The target was a bacterial DUF2188 domain-containing protein, with this sequence: MAKSGRTVSQRDDGTWANQKDGGRRATSLHKSQKQAADAARQNLKIEGGGELKIKNEDGKIRQKDTIAPAKDPFPPNG

The starting binder was an antibody Fv, made of heavy-chain (HC) and light-chain (LC) variable domains: VH: EVQLVESGGGLVKPGGSLRLSCAASGFTFSKYAMSWVRQTPEKRLEWVATISSKGDNTYFPDSVQGRFTISRDNAKNSLYLQMNSLRAEDTAVYYCARDDDGYVDDPMDSWGQGTTVTVSS VL: DIVMTQTPLSLSVTPGQPASISCKSSQSLENLQGDNLLNWYLQKPGQSPQLLIYLASNRFSGVPDRFSGSGSGTDFTLKISRVEAEDVGVYYCLQAVDDTDTFGGGTKVEIK

The predicted pose of the binder on its target:
Amino acid sequence: MAKSGRTVSQRDDGTWANQKDGGRRATSLHKSQKQAADAARQNLKIEGGGELKIKNEDGKIRQKDTIAPAKDPFPPNG
Amino acid sequence: EVQLVESGGGLVKPGGSLRLSCAASGFTFSKYAMSWVRQTPEKRLEWVATISSKGDNTYFPDSVQGRFTISRDNAKNSLYLQMNSLRAEDTAVYYCARDDDGYVDDPMDSWGQGTTVTVSS
Amino acid sequence: DIVMTQTPLSLSVTPGQPASISCKSSQSLENLQGDNLLNWYLQKPGQSPQLLIYLASNRFSGVPDRFSGSGSGTDFTLKISRVEAEDVGVYYCLQAVDDTDTFGGGTKVEIK
């Protein structure tokens, strides 16, 4: 199973939420689905990778992506 | 007008149980997450539990995890807190509060008057 | 676990004078959007807490403009430009960064 997951969905006010699966609150809100999805991808890369689910306006999953972790989250000391 | 009215507080011995209720009116209850926050005799505020608007997710701090259960009945506009294995440290005024809808730009903006729970031998 | 520290513990203010309350967190409260997830509440004597400021600096509806919030990251301040009798009570900050909420210990404001 993926170690982390996030869901992008639209709120009643029309904004798009990026939320960690099982989390209480959205991490961020965006004007568009694309902006929310881009933010969620960045979060997942830092979190060690995982699954991104994108819901359309009716709440049904439109898209699922598997996100690889960031290549070097701890750059070496210079 | 948003109204939240807590009930069910009382005196209980350590190890006992109580069930608190919160009656909500003046807003669409099913659209909001709901929280319980308690205030100790020392006047510290402590978040105790949150339940999602649909009731499918619940959240607790470590101090009450496994002892408290939060539930809601959206048809009755009611929120509940089941408190088991009560300890002296659980003595507090318990408030219910309307919580955010998934982002903190609409935080706990409406609180009830509170109900007092006293846990004492 | 995010620790919230408020100072001072109490504050005695001459009416019409300013007041300033500090809230410090053990971790940054800033999210990826640049929002600072810190709220301020006032509990007046005999009342339940009421929201004053959300997202560090936004006044909640109906809150007088003599209240202002500022700060970012780990250091936050609530200012009252001219304290009035109705402003007495205990002020609390609240962090809402993760799935757990943590309140500061409170600052009691009194009129002298």

The site centred on a positively charged target stretch, Gly22-Gly23-Arg24-Arg25-Ala26, and the strand that follows it, Thr27 to Leu29. Arg11, Asp12 and a helix lay nearby. Numbering is sequential along each chain, and the baseline means the best design so far. Every structure and binding outcome described here was computed rather than measured.

## Mutant 1: HC Tyr59Asp

In CDR-H2, Tyr59 hydrogen-bonded to the target backbone at Gly22 and Gly23 and lay against Gly23 and Arg24. Aspartate was predicted to be severely damaging. No reliable pose emerged, perhaps because a short carboxylate has neither the ring's surface nor its reach.

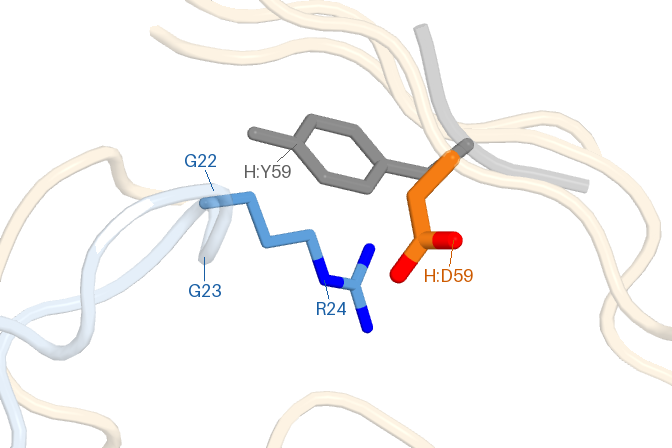
HC Tyr59Asp near target Gly22 to Arg24, with the old side chain gray, the new one orange and target residues blue. Each close-up shows one of several predicted models, with close polar atoms joined by dashes; the text counts only contacts that most of the models share.

## Mutant 2: HC Thr50Glu/HC Asp100Gln/LC Gln33Thr

Thr50 hydrogen-bonded to target Arg24, Asp100 formed a salt bridge with Arg25, and Gln33 touched Ser28 and Leu29. The mutant ranked far lower. Its placement was uncertain, and no single substitution could be blamed.

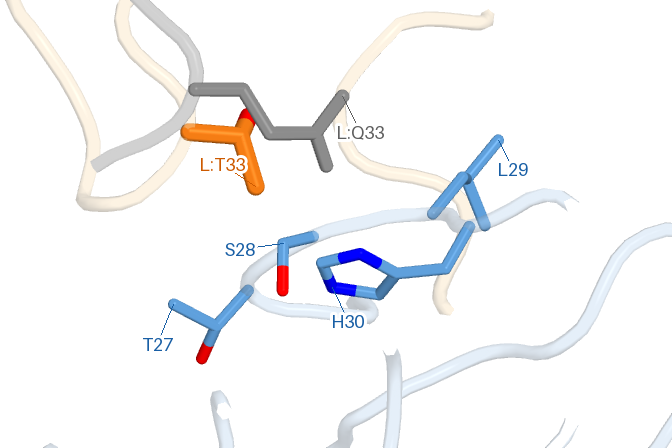
LC Gln33Thr laid onto the earlier pose, beside target Thr27 to His30.

## Mutant 3: HC Tyr59Asp/HC Gly102Leu/HC Tyr103Phe

Two CDR-H3 substitutions accompanied Tyr59Asp. Gly102 shared a backbone hydrogen bond with target Ala26, and Tyr103 rested on Leu29. This was a much poorer predicted binder, without a dependable pose. Tyr59Asp alone could account for that.

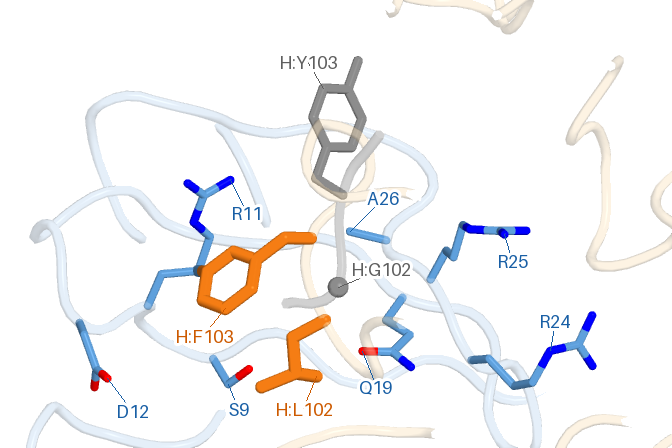
HC Gly102Leu/Tyr103Phe near target Arg11 and Arg24 to Ala26.

## Mutant 4: LC Asn31Thr

Asn31, in CDR-L1, only grazed target Thr27. Threonine was predicted to be tolerated, and the baseline stood. Its contact was equally faint. LC Leu32 gained packing against target Asn43 and Ile46 while LC Asp98 lost its backbone bond to Arg25, possibly an even trade.

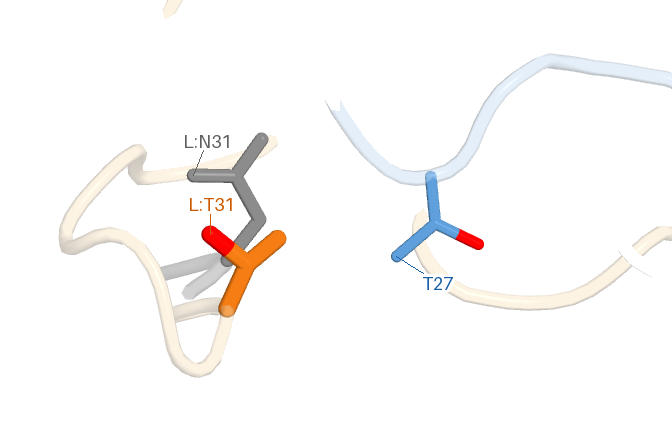
LC Asn31Thr beside target Thr27.

## Mutant 5: HC Asp100Gln/LC Gln33Leu/LC Asp101Glu

Asp100 paired with target Arg25, Asp101 with both Arg24 and Arg25, and Gln33 hydrogen-bonded to the Leu29 backbone. The set was predicted to impair binding severely. No trustworthy structure resulted, but removing one carboxylate and displacing another may have upset the arginine pairing.

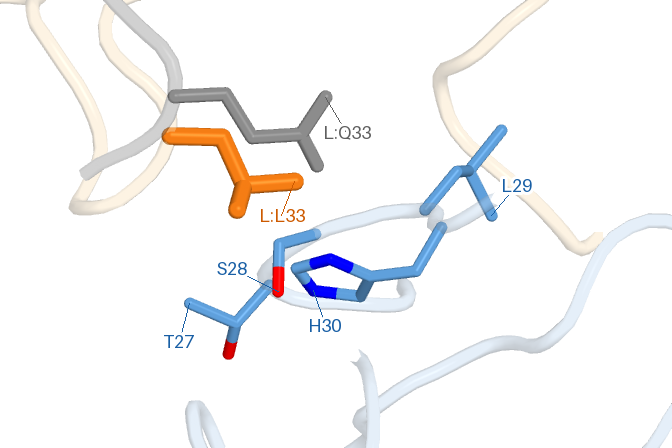
LC Gln33Leu overlaid on the earlier pose, near target Thr27 to His30.

## Mutant 6: HC Gly102Ser

Gly102 met target Ala26 backbone to backbone. Serine was predicted to be advantageous and entered the baseline. The bond persisted, and the only new encounters were between like charges, so the contacts did not explain the gain. Serine may have restrained the loop while adding little bulk.

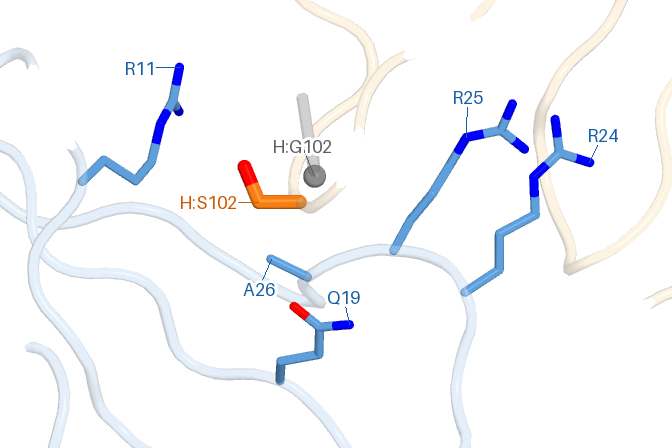
HC Gly102Ser near target Arg11, Gln19 and Ala26.

## Mutant 7: HC Ser102Phe

Phenylalanine replaced the new serine, whose backbone bonded to target Ala26. The mutant ranked lower, although it kept that bond and added packing against Arg11 and Ala17. The position apparently suited a small side chain better than a ring.

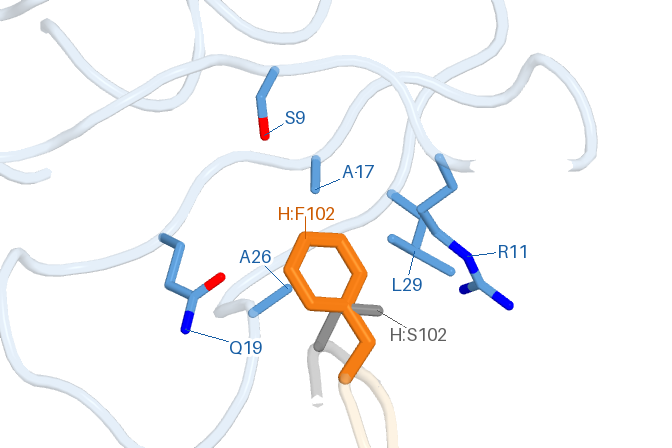
HC Ser102Phe near target Arg11, Ala17 and Ala26.

## Mutant 8: HC Asp105Glu/LC Ala96Gln/LC Asp99His

Asp105 formed a salt bridge with target Arg11. In CDR-L3, the Ala96 backbone bonded to Arg25, and Asp99 hydrogen-bonded with Arg24. The substitutions were predicted to destabilize the complex greatly. The pose was unresolved, though larger side chains might have crowded the arginines.

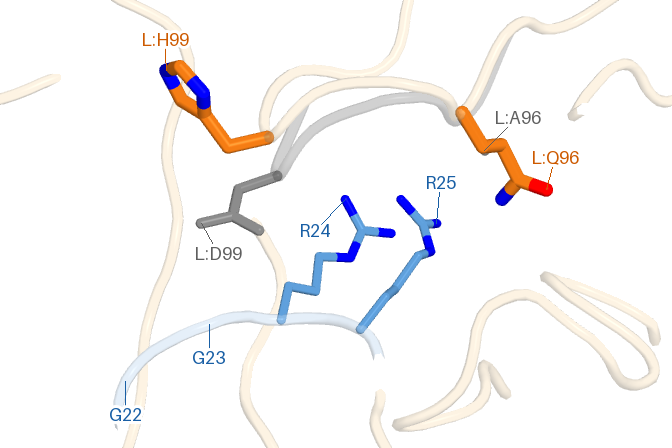
LC Asp99His/Ala96Gln laid onto the earlier pose, near target Gly22 to Arg25.

## Mutant 9: HC Tyr59Asn/LC Asp99Leu/LC Asp101Trp

All three original residues contacted target Arg24, and Asp101 also paired with Arg25. The mutant fell far below the baseline in rank and had no credible pose. Losing both ring packing and negative charge around one arginine was a plausible cause.

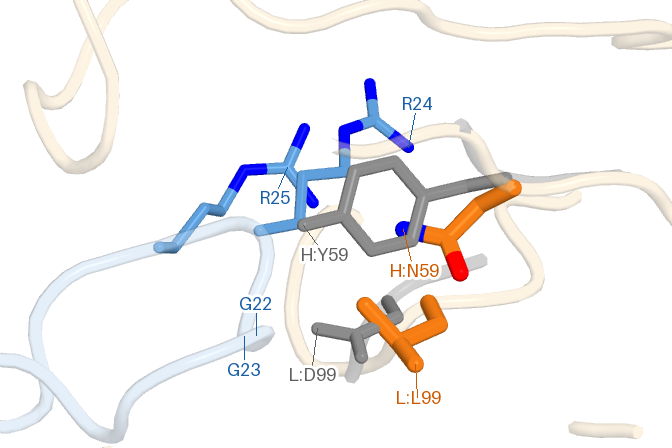
LC Asp99Leu and HC Tyr59Asn overlaid on the earlier pose, near target Gly22 to Arg25.

## Mutant 10: LC Asp99Asn

Asp99 lay against target Arg24 and hydrogen-bonded with it. The substitution left predicted binding essentially unchanged and was not kept. Asparagine preserved the hydrogen bonds and also touched Gly23, suggesting that shape and polarity mattered here more than charge.

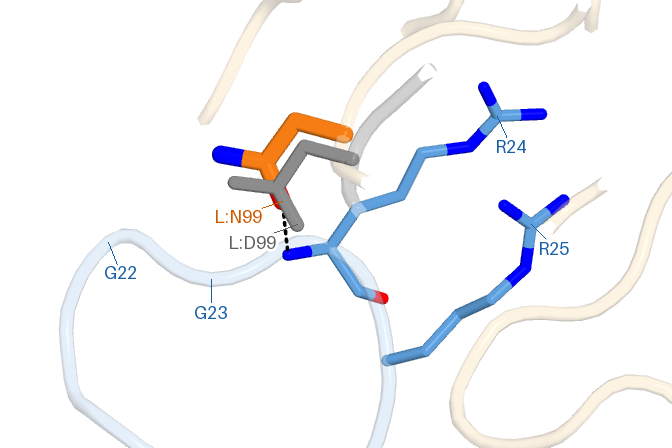
LC Asp99Asn beside target Gly22 to Arg25.

## Mutant 11: HC Val104Ile/LC Asp99Asn/LC Asp101Glu

Val104 leaned on target Arg25, Asp99 bonded with Arg24, and Asp101 bridged both arginines. Though conservative, the combination was predicted to be highly damaging, and it gave no reliable pose. Since Asp99Asn alone was tolerated, suspicion fell on the two enlarged side chains.

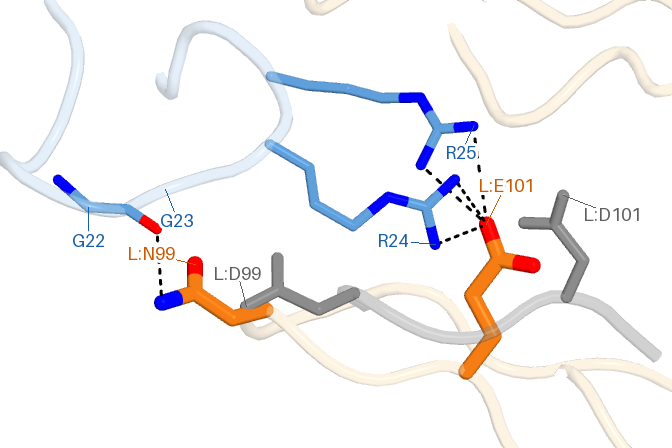
LC Asp99Asn/Asp101Glu near target Gly22 to Arg25.

## Mutant 12: HC Asn57Leu/HC Asp105Ser/LC Thr100Pro

Asn57 brushed target Gly22, Asp105 paired with Arg11, and Thr100 lightly touched Arg24 and Arg25. A far poorer predicted binder resulted, with uncertain placement. Proline may have distorted CDR-L3, but its effect was not isolated.

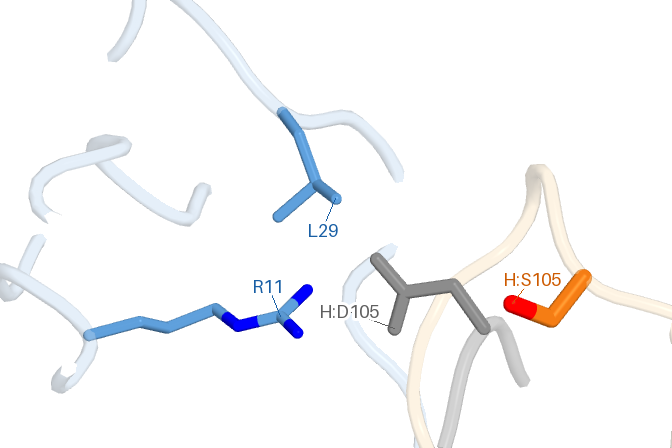
HC Asp105Ser near target Arg11 and Leu29.

## Mutant 13: LC Gln33Phe

Gln33 rested on target Ser28 and hydrogen-bonded to the Leu29 backbone. Phenylalanine was predicted to impair binding. It lost that bond and packed against Ser28, His30 and Ala39. The rigid ring may have fitted this strand less well than a flexible side chain.

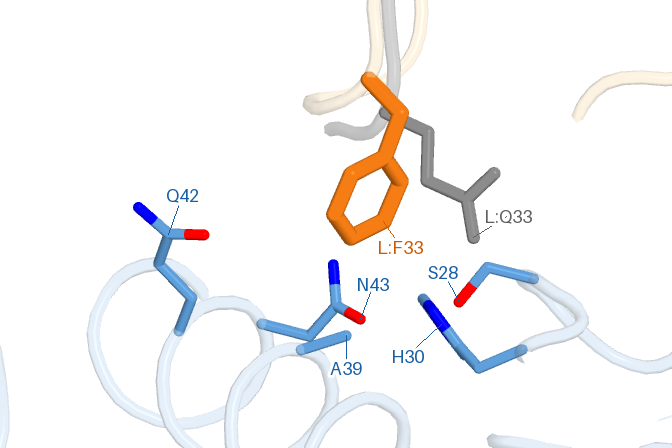
LC Gln33Phe near target Ser28, His30 and Ala39, with the old binder laid onto the new pose.

## Mutant 14: HC Asp106Glu/LC Leu32Ile/LC Gln33Met

Neither Asp106 nor Leu32 had a lasting target contact, while Gln33 engaged Ser28 and Leu29. Together the substitutions were predicted to stabilize the complex, and all were carried forward. Ile32 packed against target Thr27 and Met33 against Ser28 and Leu29, while Glu106 remained unengaged. Nonpolar coverage of the strand may have outweighed glutamine's lost hydrogen bond.

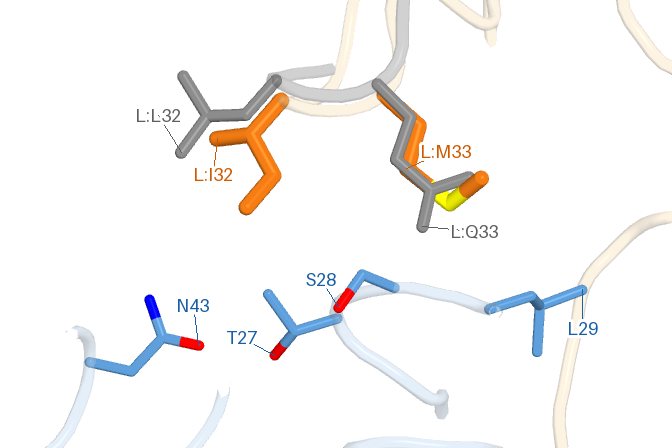
LC Gln33Met/Leu32Ile near target Thr27 to Leu29 and Asn43.

## Mutant 15: HC Tyr59Pro/HC Tyr103Trp/HC Val104Arg

Tyr59 bound along target Gly22 to Arg24, Tyr103 touched Leu29, and Val104 touched Arg25. The mutant ranked much lower and could not be placed with confidence. Losing Tyr59 and putting a positive charge beside Arg25 were both likely liabilities.

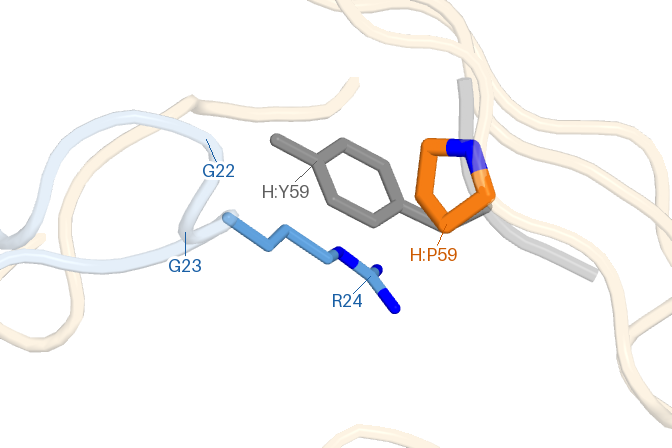
HC Tyr59Pro laid onto the earlier pose, near target Gly22 to Arg24.

## Mutant 16: HC Asn57Asp

Asn57 made only a glancing contact with target Gly22. Aspartate was predicted to destabilize the complex sharply. It found no steady partner, and LC Ala96 lost its backbone bond to Arg25. These small changes did not explain so large a drop.

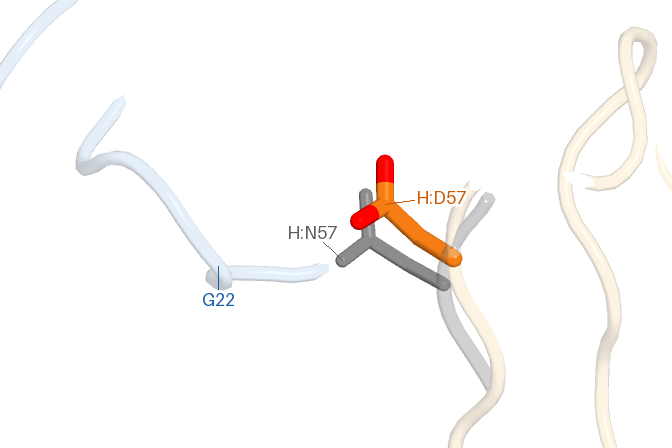
HC Asn57Asp beside target Gly22.

## Mutant 17: HC Asp101Thr/HC Asp105Ser/LC Asp99Asn

HC Asp101 grazed target Gln19 and Arg24, Asp105 paired with Arg11, and LC Asp99 bonded with Arg24. The mutant was a better predicted binder and became the baseline.

The pose shifted. Thr101 hydrogen-bonded to target Arg11 through backbone and side chain, Ser105 skimmed Arg25, and Asn99 added a bond to the Gly22 backbone. HC Glu106 now formed a salt bridge with Arg25, and HC Val104 reached Leu29. These gains presumably outweighed the loss of Asp105's salt bridge, HC Lys31's pairing with Asp12 and HC Tyr59's hold on the glycines. No one substitution could take the credit.

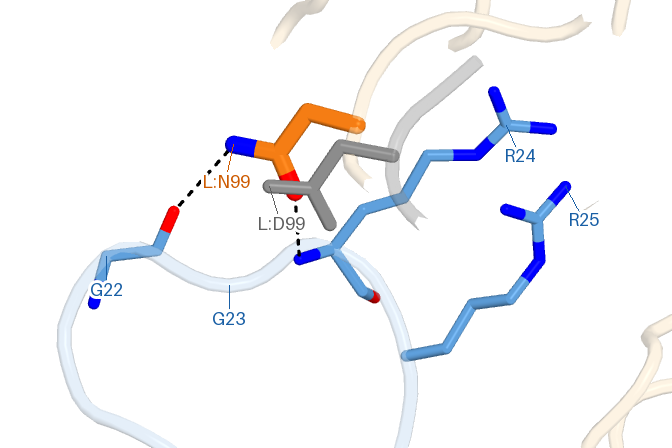
LC Asp99Asn near target Gly22 to Arg25.

## Mutant 18: HC Ser102Asp/LC Ala96Thr/LC Asn99Leu

Ser102 lightly touched target Arg11 and Leu29, the Ala96 backbone bonded to Arg25, and Asn99 bonded to the backbone at Gly22 and Arg24. The set was predicted to impair binding greatly. Asp102 only grazed Arg11, Thr96 traded its bond for packing, and Leu99 lost the bonds to the target backbone. HC Glu106 also released Arg25. New packing by HC Tyr103 apparently could not replace this polar network.

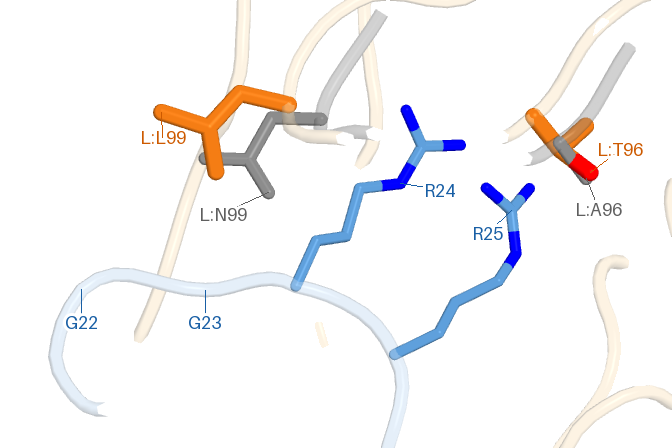
LC Asn99Leu/Ala96Thr near target Gly22 to Arg25.

## What the predictions favor

Mutant 17 was the best design, ranking far above the start with a confidently predicted interface. It carried HC Asp101Thr/Gly102Ser/Asp105Ser/Asp106Glu and LC Leu32Ile/Gln33Met/Asp99Asn.

Its sequence was: VH: EVQLVESGGGLVKPGGSLRLSCAASGFTFSKYAMSWVRQTPEKRLEWVATISSKGDNTYFPDSVQGRFTISRDNAKNSLYLQMNSLRAEDTAVYYCARDDTSYVSEPMDSWGQGTTVTVSS VL: DIVMTQTPLSLSVTPGQPASISCKSSQSLENIMGDNLLNWYLQKPGQSPQLLIYLASNRFSGVPDRFSGSGSGTDFTLKISRVEAEDVGVYYCLQAVDNTDTFGGGTKVEIK

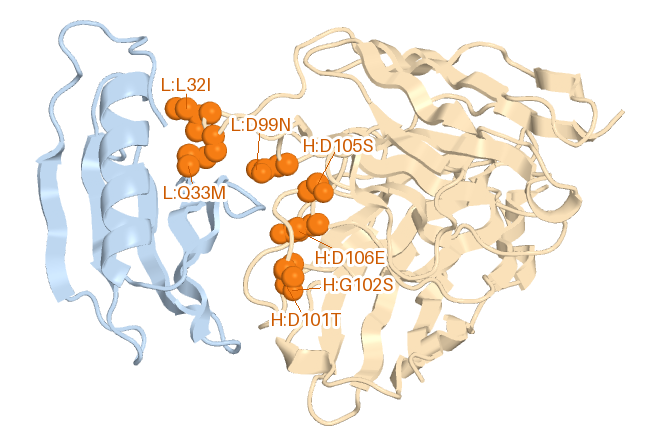
The final complex, with the target pale blue, the binder pale orange and side chains that differ from the start as orange spheres.

The predictions favored enclosing target Arg24 and Arg25. Carboxylates at HC Asp99, HC Glu106 and LC Asp101 supplied salt bridges, while HC Trp47, Thr50 and Tyr59 packed around Arg24. CDR-L3 added backbone hydrogen bonds, with a compact polar residue, asparagine or aspartate, at LC 99.

Beside this core, the preferred design offered HC Thr101 to target Arg11 and HC Lys54 to Asp12, and kept HC 102 small. Aliphatic side chains suited the remaining surface: LC Met33 and HC Val104 covered the target strand from Thr27 to Leu29, and LC Ile32 met the helix at Asn43, Ile46 and Glu47.

The predictions disfavored phenylalanine at HC 102 or LC 33 and aspartate at HC 57 or HC 59, despite the site's positive charge. Every mutant that replaced HC Tyr59, HC Asp100 or LC Asp101 ranked far lower, although the last two were only altered alongside other substitutions.